# Side-chain changes in a nanobody against biphenyl 2,3-dioxygenase

Target, from bacterial biphenyl 2,3-dioxygenase: MSEFIKVATLDEIPLNARKLIEVEGFEIALFNLDGEIYAIENICTHDGGPLGEGTIVNGHEVECPRHGARFDIRTGAALCLPAFEPTNSYAVRVEGQDVLMESPV

Starting nanobody: QVQLQESGGGLVQPGGSLRLSCAASGTTVDGNSLGWYRQAPGKERELVASIIGYDRIKYAESVEGRFTISRDNVKNTLYLQMNSLKPEDTAMYYCRDRIKRSWGQGTQVTVSS

Folding the sequences together gives this model.
């Protein structure tokens, strides 16, 4: 069973902001979407681009800065070409001030 | 179904070299996001090296300059060249397809005089 680990505090990810972190060798983007925290890997599945640096569009999607593939931040799903495969997403829990994420390993 | 099979581990003296191989099937290494991880007894599994897509390569600080990740798209195989090995490199080494979240079974590397 995957363990949950503390990766941030709530005040580090203000409403509608993101925080890029490194967890156990994985680059993860944490997004605060209207008070809910989501975690996806900083990998566009088209070409390995830095997805977490992309533009948030339509409130819950991120557009890869290289070739414009969009991904659902809540699930990691690829939403348009050139990406086909989802990027990894990770479960997040908030306990008090602590943002906890399932271990990516 | 993705299958990753590591090989090339063994017993080696400090300062020695080994080359690990990860033969892939059910997935491709070309353009994929793949990594080598290791786990020493009593420790958590950690990233050693990754190749993400075509052009992003990352190494753990403890191995940078000594280890080189590469792939052979014709053989559909990921490699880890390990030079200047130290006792602290002793671990089970695993290949991972980072997109499909698949692990190999591991190959043991033991660095001991």
């Amino acid at each position: 069973m995957s363990e949950f680990i503390k990766v941030a505090t709530l005040d580090e990810i203000p409403l509608n902001a993101r925080k890029l972190i490194e967890v156990e060798g994985f680059e993860i983007a944490l997004f605060n979407l209207d008070g809910e925290i989501y975690a996806i890997e900083n990998i566009c599945t088209h070409d390995g681009g830095p997805l977490g640096e992309g533009t948030i569009v339509n409130g819950h999607e991120v557009e890869c800065p290289r070739h414009g593939a969009r991904f659902d931040i809540r699930t990691g799903a690829a939403l348009c070409l050139p990406a086909f495969e989802p990027t990894n997403s990770y479960a997040v829990r908030v306990e008090g001030q602590d943002v906890l994420m399932e271990s990516p390993v | 179904q993705v299958q990753l099979q590591e090989s090339g581990g063994g017993l080696v003296q400090p300062g020695g070299s080994l080359r690990l191989s990860c033969a892939a099937s059910g997935t491709t290494v070309d353009g994929n996001s793949l990594g080598w991880y290791r786990q020493a007894p009593g420790k958590e599994r950690e990233l050693v090296a990754s190749i993400i897509g075509y052009d992003r390569i990352k190494y753990a600080e403890s191995v940078e300059g000594r280890f080189t990740i590469s792939r052979d798209n014709v053989k559909n195989t990921l490699y880890l060249q390990m030079n200047s090995l130290k006792p602290e490199d002793t671990a089970m080494y695993y290949c991972r397809d980072r997109i499909k979240r698949s692990w190999g079974q591991g190959t043991q590397v033991t660095v001991s005089s």

The target's site combined hydrophobic F26 and I43 with acidic E22, E24, E27, E41 and E102. Loops added G48, P50, R66, N88 and P104, among others. The nanobody faced this surface mainly with CDR2 and CDR3. Numbering is sequential along each chain, without an antibody scheme.

All structures and effects were computed, and none was measured by experiment. Each design was made from and compared with the incumbent, the best design so far. Changed positions belong to the binder, and their contact partners to the target.

## Design 1: R to I at position 98, R to H at position 101

In CDR3, R98 lay against F26, paired with E41 and made a backbone hydrogen bond to N88. R101 touched N88 and paired with E102.

Predicted affinity fell, and the starting nanobody remained the incumbent. No reliable pose emerged, though giving up two salt bridges on an acidic surface was a plausible cause.

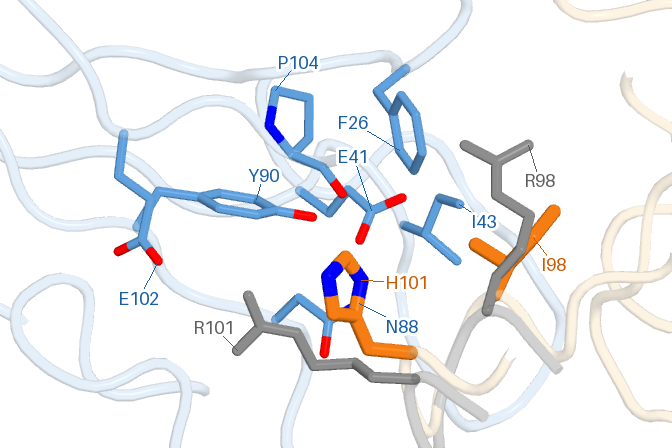
R to I at position 98 and R to H at position 101 near the target's F26, E41 and E102, with old side chains gray, new ones orange and target residues blue. In every panel, a dashed line is a polar contact in that particular model; only those that persist from model to model count as bonds in the text.

## Design 2: Y to L at position 54, I to L at position 99

Y54 in CDR2 rested on D47, while I99 in CDR3 touched T45 and E85.

The pair gave a predicted gain and became the incumbent. L54 kept D47 and added a hydrogen bond between their backbones, while L99 reached I43, arguably a better partner for a hydrocarbon side chain than E85. Either change could have contributed.

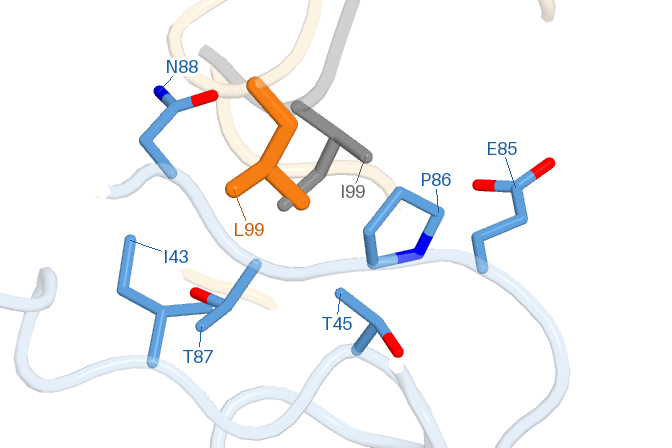
I to L at position 99 near the target's I43, T45 and E85.

## Design 3: G to M at position 53, R to F at position 98

G53 in CDR2 grazed D47 and G48, and R98 contacted F26, E41 and N88.

Predicted affinity decreased sharply, and the pose was uncertain. Methionine may have crowded the turn, or phenylalanine may have left E41 without a polar partner.

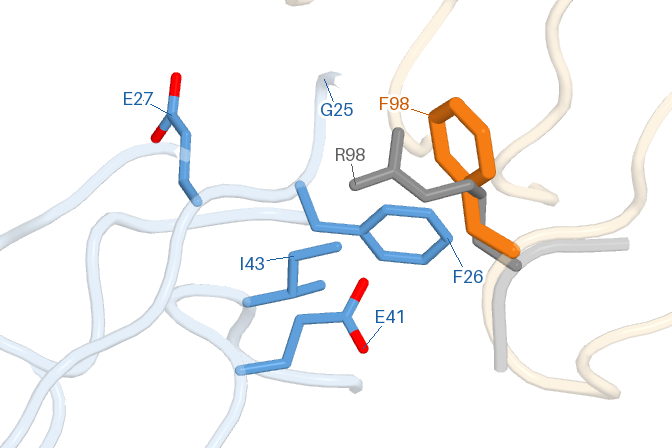
R to F at position 98 near the target's F26 and E41.

## Design 4: I to V at position 52, D to I at position 55

Within CDR2, I52 leaned on I43 and G48, and D55 formed a salt bridge with R66.

A large predicted loss followed, without a dependable pose. Valine offered less reach and isoleucine could not pair with R66, so both were suspects.

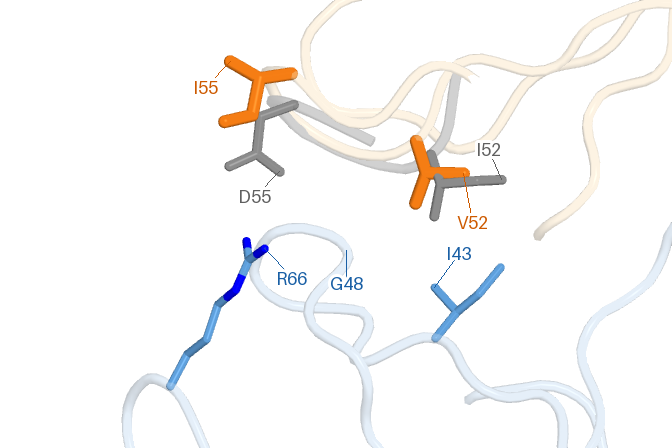
I to V at position 52 and D to I at position 55, overlaid on the earlier pose near the target's I43, G48 and R66.

## Design 5: I to R at position 52, R to Y at position 98

I52 contacted I43 and G48, while R98 met F26, E41 and N88.

Predicted affinity rose substantially, making this the incumbent. R52 still touched I43 but added a salt bridge with E27 and a hydrogen bond to the G25 backbone. Y98 gave up the E41 bridge, kept the N88 bond and spanned F26 and I43. The binder's L54 lost its bond to D47. The pair seemed to put a charge beside an acid and a ring over the hydrophobic patch, though their shares were not separated.

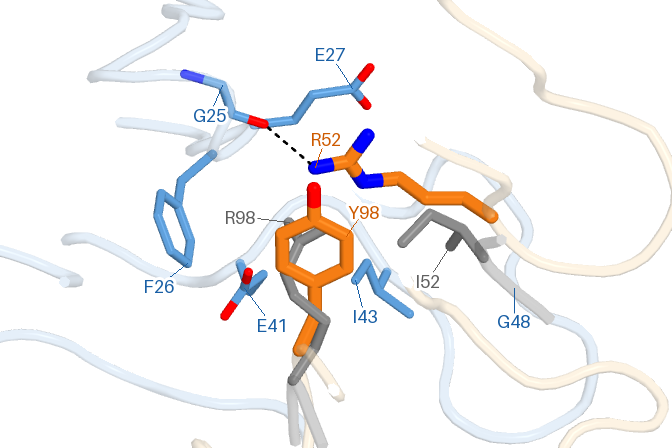
I to R at position 52 and R to Y at position 98 near the target's F26, E27 and I43.

## Design 6: S to V at position 33, Y to L at position 98

S33 in CDR1 touched I43, and Y98 covered both F26 and I43.

These changes were expected to reduce affinity greatly. No trustworthy pose was found, but valine may have been too bulky, or leucine a poor substitute for a flat ring.

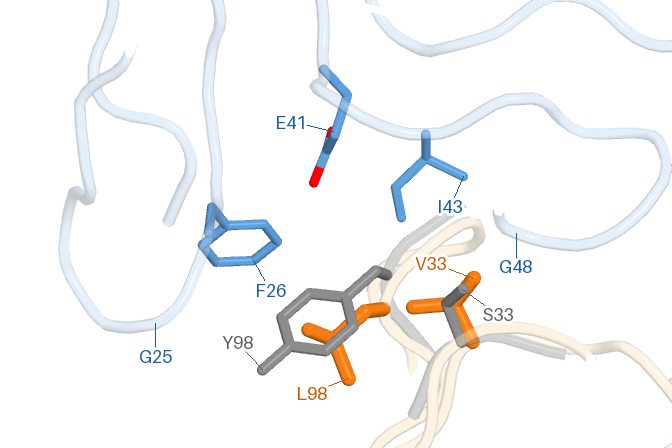
S to V at position 33 and Y to L at position 98 near the target's F26 and I43.

## Design 7: L to I at position 99

L99 sat against I43 and T45.

Restoring isoleucine alone caused a large predicted loss. I99 kept both contacts and added E85, with which the binder's K100 also paired. However, the binder's R96 and R101 lost hydrogen bonds to the backbones of the target's P104 and S89. Branching closer to the main chain may have nudged CDR3 out of place.

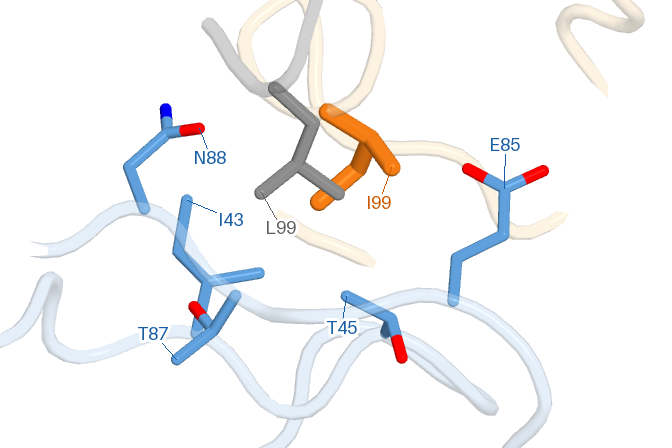
L to I at position 99 near the target's I43, T45 and E85.

## Design 8: S to I at position 33, L to I at position 99

S33 and L99 both touched I43, and L99 also reached T45.

Predicted affinity dropped steeply, leaving no credible pose. Isoleucine at 99 had already been costly alone, so little could be concluded about position 33.

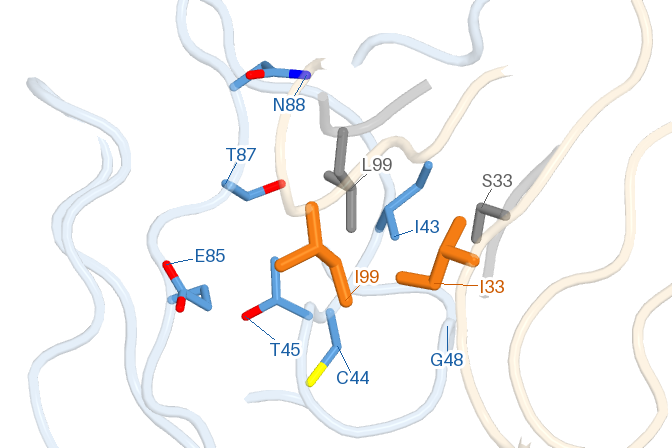
S to I at position 33 and L to I at position 99 near the target's I43 and T45.

## Design 9: G to L at position 53, Y to F at position 98

G53 skimmed D47 and G48, while Y98 lay over F26 and I43.

The combination was predicted to diminish binding severely, and its placement was doubtful. Lost glycine flexibility and the missing tyrosine hydroxyl were both possible reasons.

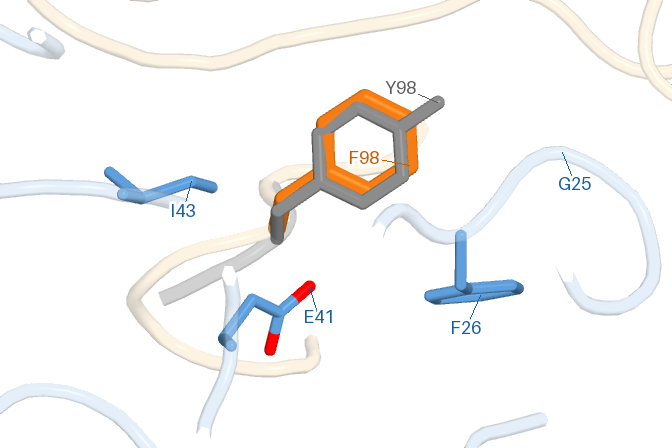
Y to F at position 98, overlaid on the earlier pose near the target's F26 and I43.

## Design 10: Y to G at position 98, R to Y at position 101

Y98 covered F26 and I43, and R101 hydrogen-bonded to N88 and the S89 backbone.

Predicted affinity fell heavily, with no settled pose. Glycine presumably uncovered the hydrophobic patch, while tyrosine could not reproduce arginine's charge or bonding pattern.

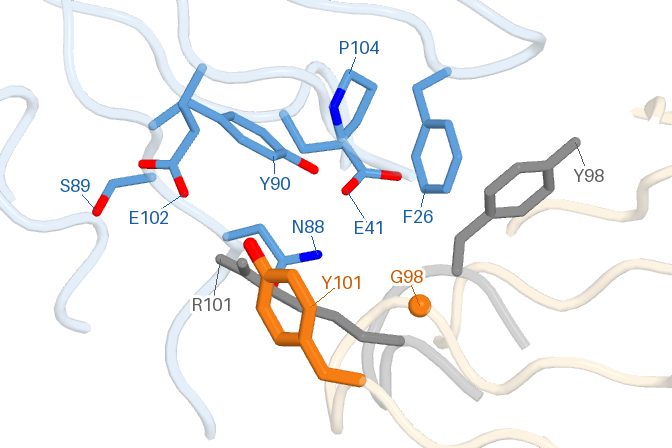
Y to G at position 98 and R to Y at position 101 near the target's F26, N88 and S89.

## Design 11: G to P at position 53, L to W at position 99

G53 lay at the margin of D47 and G48, and L99 nestled against I43 and T45.

The result was a large predicted loss and an unreliable pose. Proline could have distorted CDR2, and tryptophan could have overfilled leucine's space.

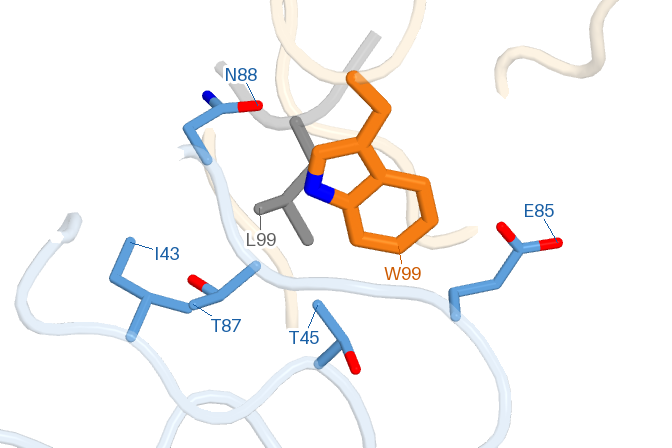
L to W at position 99 near the target's I43 and T45.

## Design 12: Y to N at position 98, L to S at position 99

Together, Y98 and L99 covered F26, I43 and T45.

Predicted affinity decreased greatly, and the binder could not be placed with confidence. Two small polar residues probably buried too little hydrophobic surface.

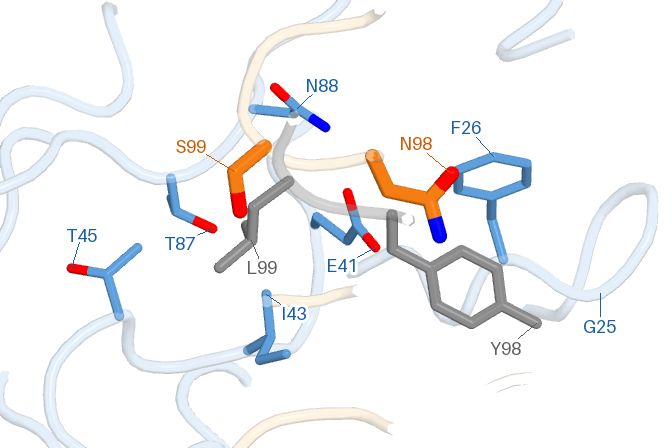
Y to N at position 98 and L to S at position 99 near the target's F26, I43 and T45.

## Design 13: R to N at position 52

R52 paired with E27, touched I43 and bonded to the G25 backbone.

This change was expected to reduce affinity. The binder shifted, with N52 touching P50 and hydrogen-bonding to the target's E53, while the binder's S33 left I43. Arginine's length and charge apparently helped anchor the earlier pose.

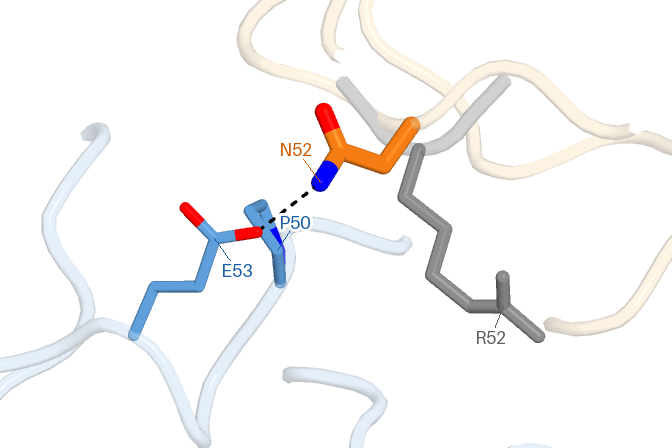
R to N at position 52 near the target's P50 and E53, with the old binder overlaid on the new pose.

## Design 14: G to H at position 31, Y to T at position 98

G31 in CDR1 only brushed D47, whereas Y98 contacted F26, I43 and N88.

A large predicted loss resulted, with the pose left in doubt. Threonine was probably too short to span the patch, although histidine's effect was unknown.

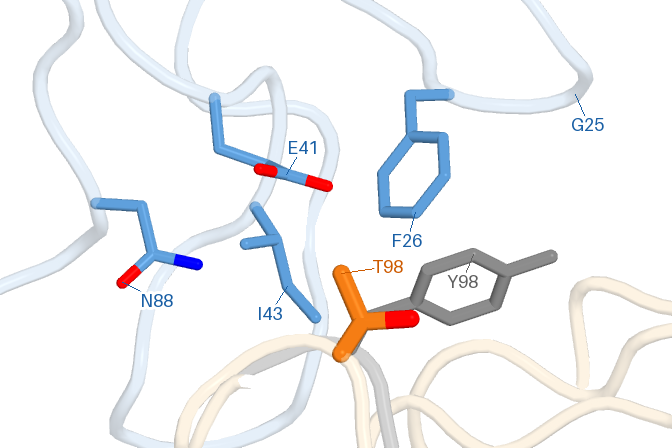
Y to T at position 98 near the target's F26 and I43.

## Design 15: R to L at position 96

R96 in CDR3 lay against F26 and hydrogen-bonded to the P104 backbone.

Predicted affinity increased, and this design became the incumbent. L96 kept the F26 contact, while the binder's R101 left N88 and bonded to the backbones of the target's S103 and P104. Leucine likely suited the aromatic surface, and the other arginine took over the polar role.

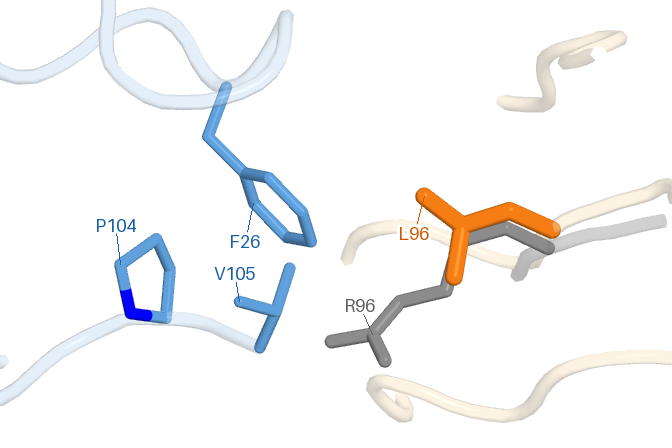
R to L at position 96 near the target's F26 and P104.

## Design 16: R to H at position 56, Y to F at position 98

R56 in CDR2 paired with E27, touched P50 and bonded to the N42 and G48 backbones, despite the nearby positive R66. Y98 spanned F26 and I43.

Predicted affinity fell sharply. H56 made only a hydrogen bond to E27, F98 kept F26 and N88 but lost I43, and the binder's R101 lost its bridge to E102. Both loops appeared to loosen, so neither change could take sole blame.

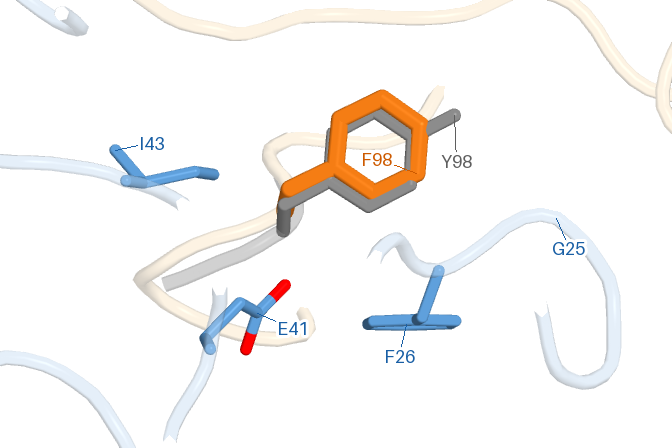
Y to F at position 98 near the target's F26 and I43.

## Design 17: S to M at position 33, Y to V at position 98

S33 and Y98 shared I43, with Y98 also meeting F26 and N88.

The pair was predicted to diminish binding considerably. M33 still touched I43, but V98 retained only F26 and N88, and the binder's framework Y37 lost E24. Valine seemed too short, and methionine's bulk may have added to the cost.

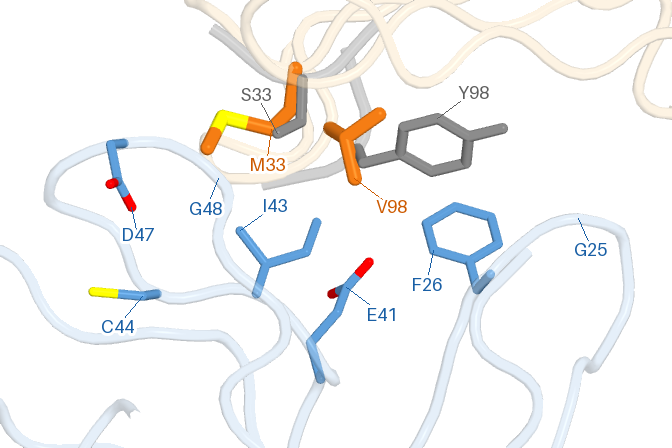
S to M at position 33 and Y to V at position 98 near the target's F26 and I43.

## Design 18: L to D at position 54, R to D at position 56

L54 made only glancing contact with D47, while R56 engaged E27, N42, G48 and P50.

The predicted loss was large. D54 gained a salt bridge with R66 and a backbone bond to G48, but D56 put a negative charge beside E27, and the binder's R52 lost G25 and I43. Repulsion and the loss of R56's bonds probably outweighed the new contacts.

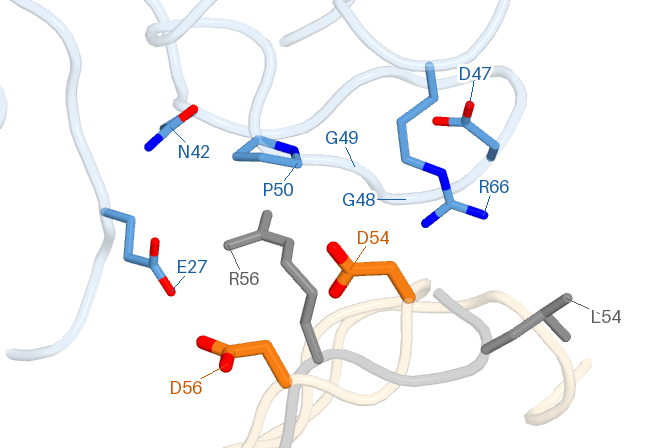
L to D at position 54 and R to D at position 56 near the target's E27, G48 and R66.

## What the predictions favored

Design 15 was the best overall, with a confidently modelled interface and a large predicted gain over the start. It carried R52, L54, L96, Y98 and L99.

Final nanobody: QVQLQESGGGLVQPGGSLRLSCAASGTTVDGNSLGWYRQAPGKERELVASIRGLDRIKYAESVEGRFTISRDNVKNTLYLQMNSLKPEDTAMYYCLDYLKRSWGQGTQVTVSS

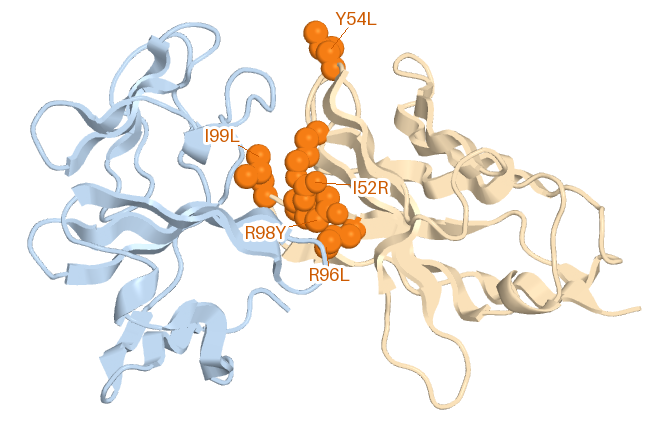
The final complex, with the target pale blue, the binder pale orange and side chains differing from the start as orange spheres.

The predictions favored a hydrophobic core over the target's F26 and I43, supplied by the binder's L96, Y98 and L99. Single changes supported leucine over arginine at 96 and over isoleucine at 99. Every replacement of Y98 accompanied a predicted loss, although always alongside another change.

Around that core, the favored design met the target's acids and exposed backbone with long, positive side chains: R52 and R56 at E27, K58 at E22, and R101 at E102. The binder's D55 complemented the target's R66.

The predictions disfavored asparagine at 52 and isoleucine at 99 directly. On the weaker evidence of paired changes, they also argued against histidine or aspartate at 56, small residues at 98, and replacing S33 or G53 with anything larger.